# A minibinder for ribosomal protein uS10

The target is bacterial small ribosomal subunit protein uS10: MMQQNIRIRLKAFDHRTLDLSAKEIVSTAKRTGATVIGPVPLPTRIEKFTVNRSPHVDKKSREQFEIRTFKRVLDIVQPTPQTVDALMKLDLSAGVDVQIQVLG

The starting minibinder is: SEEEFFERIFEALLEVVEEGKIVKRRLILPYVSEESLRILKRLARKYSRRAGRRVRRLEYRAEERGRTYLVYITFLDRRGRPAELTIIFKPQ

Predicted structure:
């Protein structure tokens, strides 16, 4: 485990909380003695949908909504046993999805 | 060792729930073995006993989806706030 790199993927609907969480993960990993590459932005996922607000189909009554999912990735090089332990303990903002992948 | 690795994770989750924090984590591992699953089951029993009255409930559930195995570990504090971990064993 100690020799295998860790890739962390973060997703959120709010880019500000996402970037704050990424900074906290980087700081935590560095405190445990690991080296961090990134965070790097990944393409934002944009999901669009259209709803009619009236029973009549009318161009002016149609609304388009977007859901944007912001994404970041970072790699932790030479993680220590304390690195994974600390990542499990982090109190990150609600709405941030954290995926921890051990690369092998 | 693998057992030491998983034990540190259980310790971390117990600490999180004792502090009243709410966390949700997914951990993806590039292998699966019967030994890995036995270790996790053994640790779930150990930490269920050790958590005792400080934790309202430890829940453990495992399921298989094709070649992927998922293990769900949830510690609930006395107020019902969860520390959740999903371990995903994804062999090559």
């Amino acid at each position: 485990m100690m020799q295998q790199n860790i890739r962390i993927r973060l997703k959120a609907f709010d880019h500000r909380t996402l970037d704050l969480s990424a900074k906290e993960i980087v700081s935590t990993a560095k405190r445990t003695g690991a080296t961090v590459i990134g965070p790097v932005p990944l393409p934002t996922r944009i999901e669009k949908f259209t709803v009619n607000r009236s029973p009549h189909v009318d161009k002016k009554s149609r609304e388009q909504f977007e859901i944007r999912t912001f994404k970041r990735v970072l790699d932790i090089v030479q993680p220590t046993p304390q690195t994974v332990d600390a990542l499990m303990k982090l109190d990150l903002s609600a709405g941030v999805d954290v995926q921890i992948q051990v690369l092998g | 060792s693998e057992e030491e690795f998983f034990e540190r994770i259980f310790e971390a989750l117990l600490e999180v729930v004792e502090e009243g924090k709410i966390v949700k984590r997914r951990l993806i591992l590039p292998y699966v073995s019967e030994e890995s699953l036995r270790i996790l089951k053994r640790l779930a029993r150990k930490y269920s006993r050790r958590a005792g009255r400080r934790v309202r409930r430890l829940e453990y559930r495992a399921e298989e989806r094709g070649r992927t195995y998922l293990v769900y570990i949830t510690f609930l504090d006395r107020r019902g706030r969860p520390a959740e971990l999903t371990i995903i064993f994804k062999p090559q």

All structures and binding outcomes here are computer predictions, not measurements.

## The binder's first helix and first strand

Would you expect A12S/K21D/P30A to loosen the binder's hold on the target? Yes, the predicted hold loosens greatly. In the starting design, our baseline, helix residue A12 rests against the target's K89, while loop residues K21 and P30 meet its D91 and V102/G104, respectively. The variant cannot be placed reliably, and no single change can be blamed.

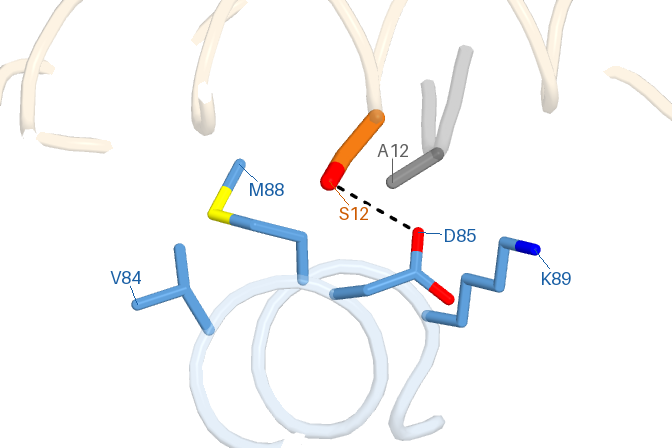
A12S beside the target's V84, D85, M88 and K89, with the old side chain gray, the new one orange and target residues blue. The close-ups each come from a single predicted structure, whose polar contacts are dashed; the text goes by what most predictions agree on, which may be fewer bonds.

Would R26V make binding worse or better? Neither, by prediction, so the baseline stays. This strand position trades a salt bridge with the target's D97 for contact with Q99. Its backbone still hydrogen-bonds to the target's I100, which may matter more than the side chain.

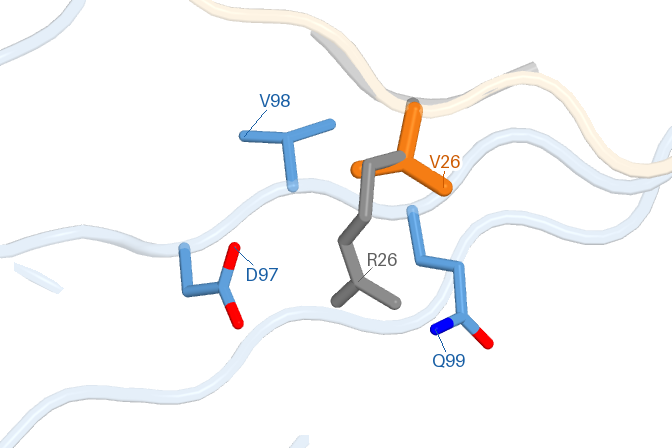
R26V with the target's D97, V98 and Q99.

What is L27S likely to do to binding? Likely diminish it sharply. Strand residue L27 lies against the target's M88 and I100, and with serine no dependable complex emerges. A small polar side chain probably leaves this greasy patch uncovered.

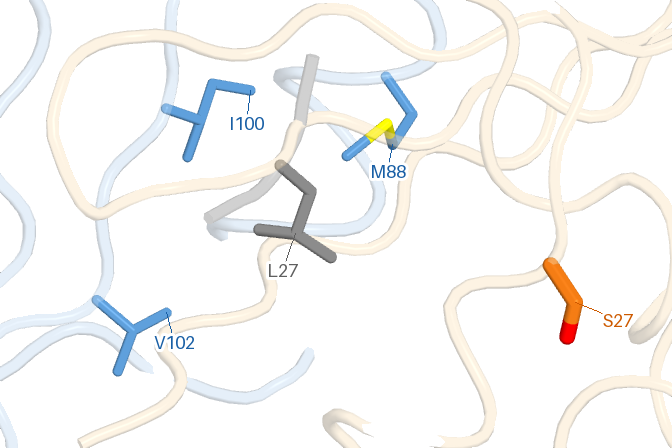
L27S overlaid on the baseline's pose, with the target's M88, I100 and V102.

Does R8L/E15Q/R26V retain, exceed or fall short of the baseline's binding? It exceeds it in the prediction and becomes the baseline. On the helix, L8 keeps arginine's contact with the target's P81 and adds V84, while Q15 replaces a salt bridge to K89 with a hydrogen bond. V26 again meets the target's Q99. The binder's A12 and L13 now reach the target's M88, though L27 slips off it. Since R26V alone makes little difference, the helix changes probably contribute.

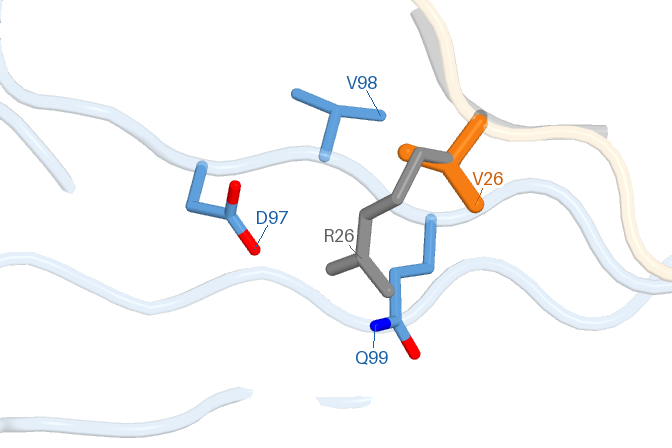
R26V, one of this variant's changes, with the target's D97, V98 and Q99.

## Around the target's M88 and V102

After A12V, does the binder bind more or less avidly? Less avidly, the model suggests. Valine keeps alanine's contacts with the target's M88 and K89 and adds D85. More contact need not help: a branched side chain may crowd the spot where the two helices meet.

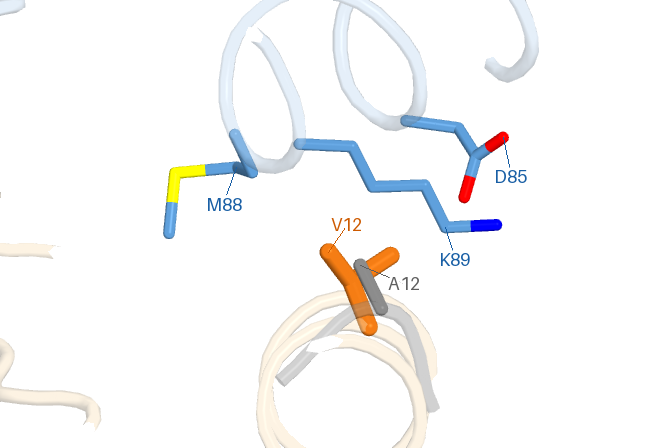
A12V with the target's D85, M88 and K89.

How would you describe the impact of L29A on binding? Negative, most likely. Strand residue L29 covers the target's V102, which alanine no longer reaches consistently. The binder's F5 picks up contact with V102, but apparently cannot make up for the lost hydrophobic cover.

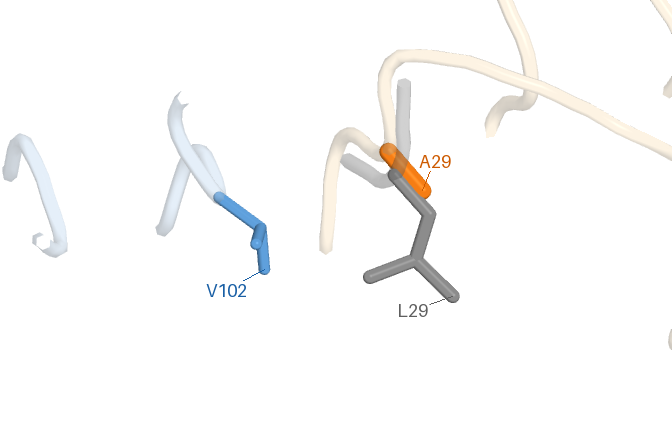
L29A with the target's V102.

Would you expect L27S to loosen the hold of the current baseline? Yes, the predicted loss is again large. Here L27 touches only the target's I100, yet serine still leaves the complex without a reliable arrangement. The leucine may also support the binder's own fold.

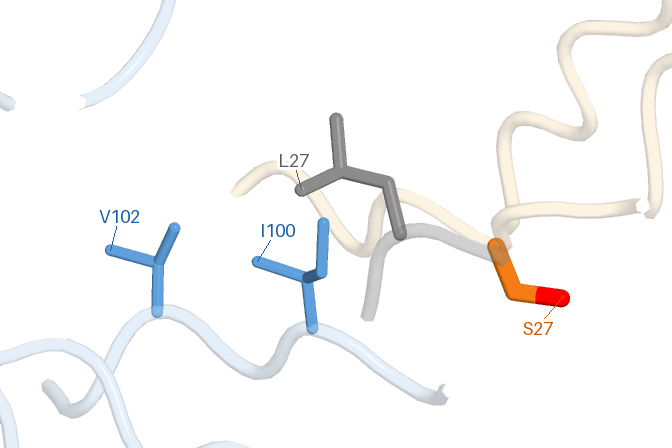
L27S overlaid on the baseline's pose, with the target's I100 and V102.

Would L8E/R25Q/L27F make binding worse or better? Much worse, by prediction. In the baseline, L8 covers the target's P81 and V84, L27 meets I100, and strand residue R25 lies along M88 while hydrogen-bonding to the backbone of L87 and L90. The variant has no trustworthy placement. Charge at position 8 or shorter reach at 25 could be responsible, and phenylalanine cannot be judged separately.

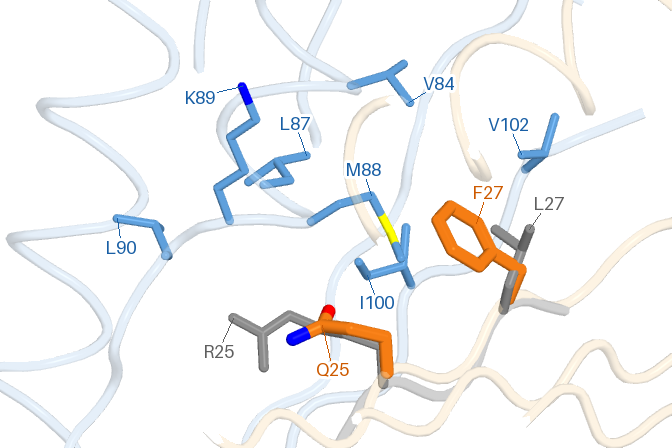
R25Q and L27F overlaid on the baseline's pose, with target residues including L87, M88, L90 and I100.

What is L27N likely to do to binding? Likely reduce it greatly. Leucine's contact with the target's I100 gives way to an uncertain complex. Asparagine is close to leucine in size but polar, so this position seems to need hydrophobic character as well as bulk.

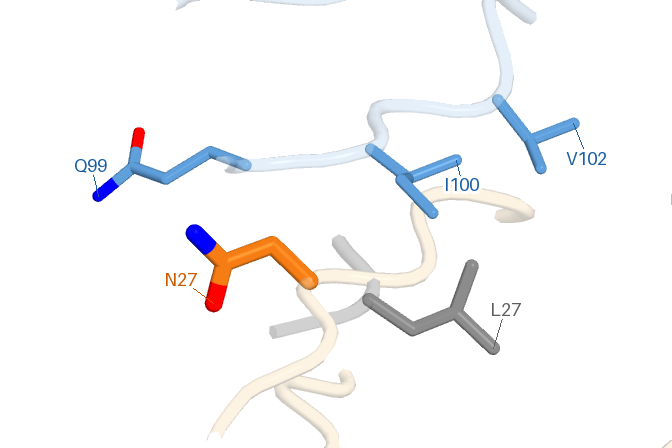
L27N overlaid on the baseline's pose, with the target's Q99, I100 and V102.

Does E2R/I9V/A12I retain, exceed or fall short of the baseline's binding? It falls far short in the prediction. Along the helix, position 2 loses the target's M1, and the shortened V9 only grazes M88. I12 adds the target's V84 and D85 to M88 and K89, while the binder's L13 loses M88. Crowding at 12 would fit the valine result, though any of these changes may contribute.

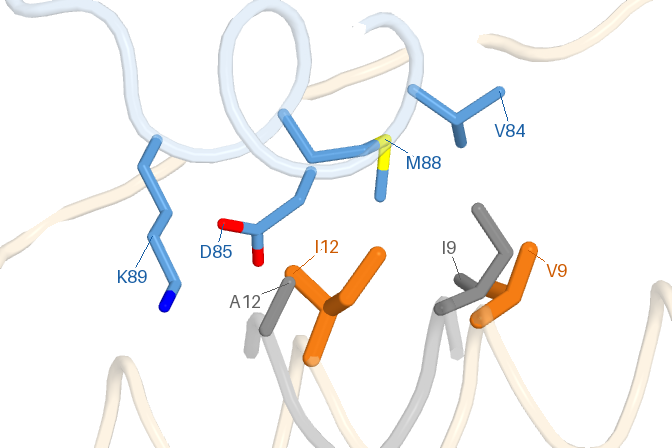
A12I and I9V with the target's V84, D85, M88 and K89.

## The binder's second helix and the central contacts

After S36A, does the binder bind more or less avidly? More avidly, the model suggests, and this variant becomes the baseline. Neither residue at this position in the second helix makes lasting contact with the target, so contacts do not explain the gain. Alanine favors helices and might steady the fold.

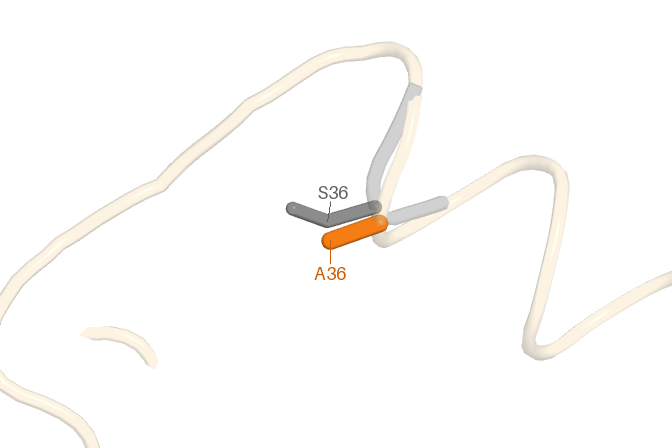
S36A, with no target residue near enough to draw.

How would you describe the impact of R25M/L27W/L29W on binding? Strongly negative, most likely. M25 stays against the target's M88 but lacks arginine's hydrogen bonds to the backbone. W27 spreads from the target's I100 to I6, V84, M88 and V102, and W29 remains on V102. Meanwhile, the binder's F5 and A12 lose the target's M1 and K89, respectively. The missing bonds, the bulky rings or both may be at fault.

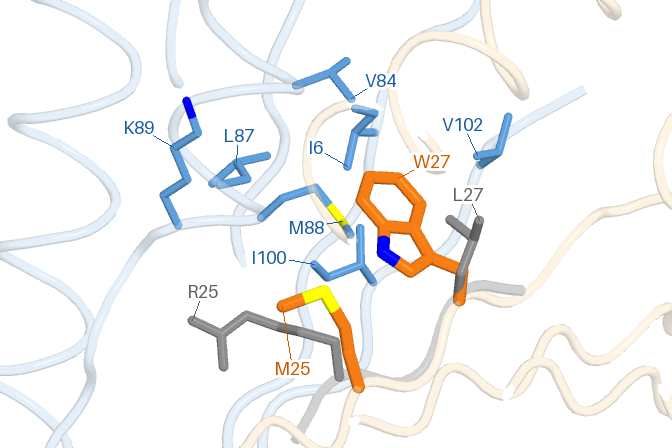
R25M and L27W with target residues including I6, V84, M88, I100 and V102.

Would you expect A12K to loosen the hold? Yes, the modelled hold loosens drastically. Alanine tucks against the target's M88 and K89, whereas lysine yields no credible complex. It is probably too long for this space, and it brings positive charge toward the target's K89.

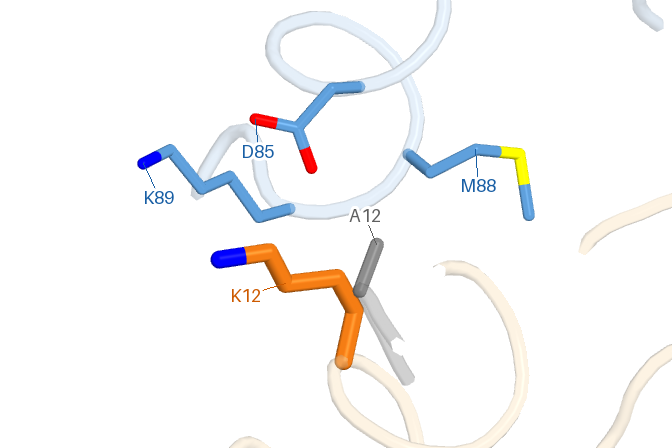
A12K with the target's D85, M88 and K89.

Would A12L/R25Y/P30R make binding worse or better? Far worse, by prediction. The changes enlarge the alanine facing the target's M88 and K89, remove the arginine bonded to its backbone, and replace the proline against V102 and G104. Each could do harm, and the variant's placement is too uncertain to tell them apart.

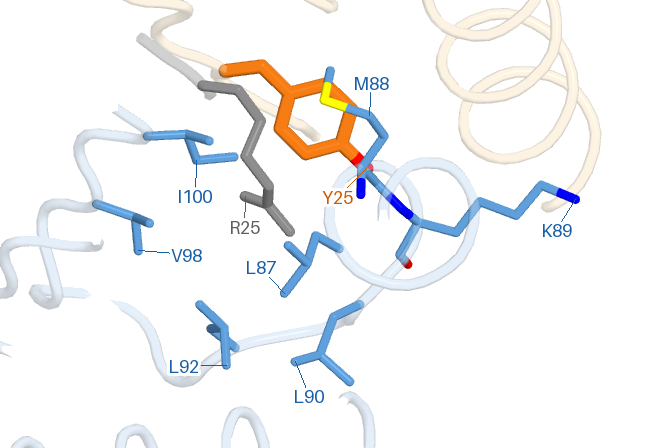
R25Y overlaid on the baseline's pose, with target residues including L87, M88 and L90.

What is L8F likely to do to binding? Likely diminish it greatly. Phenylalanine keeps the target's P81 but loses V84, and the binder's A12 and L13 come away from M88. The rigid ring may shift the helix, so being hydrophobic seems insufficient here.

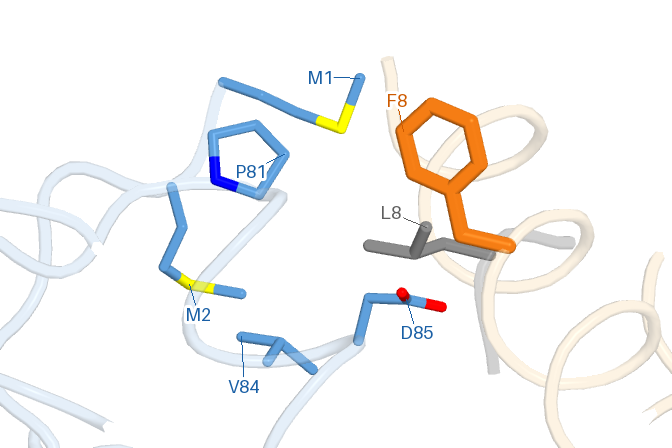
L8F with the target's M1, M2, P81, V84 and D85.

## Along the target's helix, from P81 to K89

Does E4Y/L27F/E64R retain, exceed or fall short of the baseline's binding? It exceeds it in the prediction and becomes the baseline. On the helix, Y4 reaches the target's P81, which glutamate did not engage. F27 covers M88 as well as I100, while position 64, on the binder's second strand, stays out of contact. The binder's R25 also gains a hydrogen bond to the backbone of the target's M88. Better hydrophobic cover is a plausible cause, but no change is isolated. Phenylalanine evidently can fit at 27, which casts more suspicion on its earlier companions, L8E and R25Q.

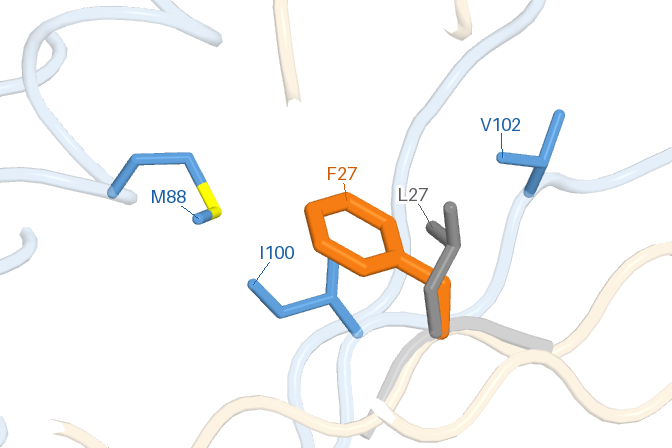
L27F with the target's M88, I100 and V102.

After Y4E/Q15E/V26R, does the binder bind more or less avidly? Less avidly, the model suggests. Position 4 loses the target's P81. E15 and R26 restore salt bridges to the target's K89 and D97, respectively, but E15 also sits near its negatively charged D85. The recovered bridges apparently do not offset the costs.

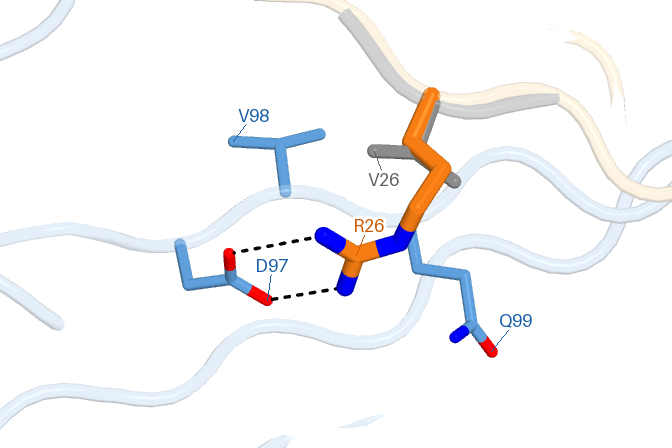
V26R with the target's D97, V98 and Q99.

How would you describe the impact of Q15E alone on binding? Negative, most likely. The hydrogen bond to the target's K89 becomes a salt bridge, but like charge comes near D85, and the binder's R25 loses its bond to the target's M88 backbone. Neutral glutamine probably engages the lysine without that repulsion.

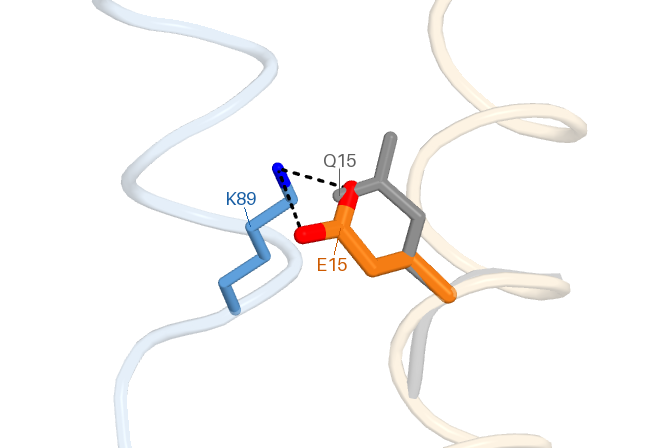
Q15E with the target's K89.

Would you expect E2D/L8K/R25K to loosen the hold? Yes, the predicted hold is far weaker. D2 only brushes the target's M1, which E2 does not consistently reach in this baseline, and K8 keeps little of leucine's contact with P81. K25 still bonds to the target's backbone at L87 and L90, but not at M88. Lysine may be a poor substitute for either leucine's greasy surface or arginine's broad hydrogen-bonding tip.

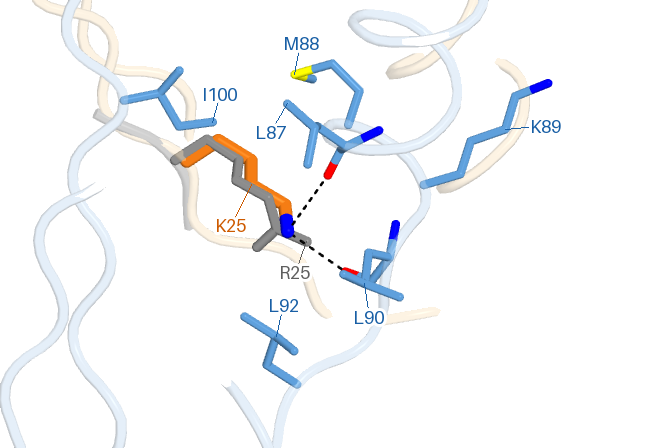
R25K with target residues including L87, M88 and L90.

## The interface as a whole

The best design carries E4Y/R8L/E15Q/R26V/L27F/S36A/E64R. It is predicted to bind far better than the starting design, with a confidently modelled interface.

Its sequence is: SEEYFFELIFEALLQVVEEGKIVKRVFILPYVSEEALRILKRLARKYSRRAGRRVRRLEYRAERRGRTYLVYITFLDRRGRPAELTIIFKPQ

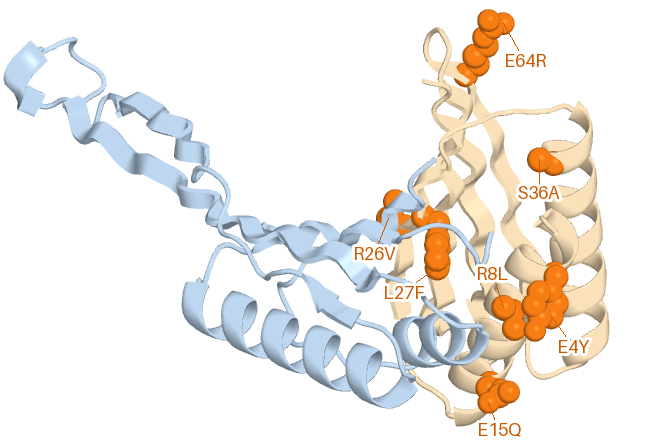
The final complex, with the target pale blue, the binder pale orange and side chains that differ from the start as orange spheres.

The predictions favor a binder that lays a helix against the target's P81–K89 stretch and pairs a strand with its I100 and V102, through backbone hydrogen bonds from binder positions 26 and 28.

On the binder's helix, they favor hydrophobic side chains of fitting size: Y4 and L8 over the target's P81, F5 against V84 and the N-terminus, and I9 and L13 at M88. Position 12 does best as a small alanine, and position 15 as a neutral glutamine that can bond to the target's K89.

On the binder's strand, the predictions favor leucine or phenylalanine at 27, over the target's M88 and I100, and leucine at 29, over V102. R25, bonded to the backbone at the end of the target's helix, looks worth keeping, as does P30, though both are only ever replaced alongside other changes. Position 26 accepts valine or arginine, and alanine is preferred at 36, away from the interface.

The predictions argue against polar side chains at 27, added bulk at 12, phenylalanine at 8, trimming L29, and a salt bridge at 15 that brings negative charge near the target's D85.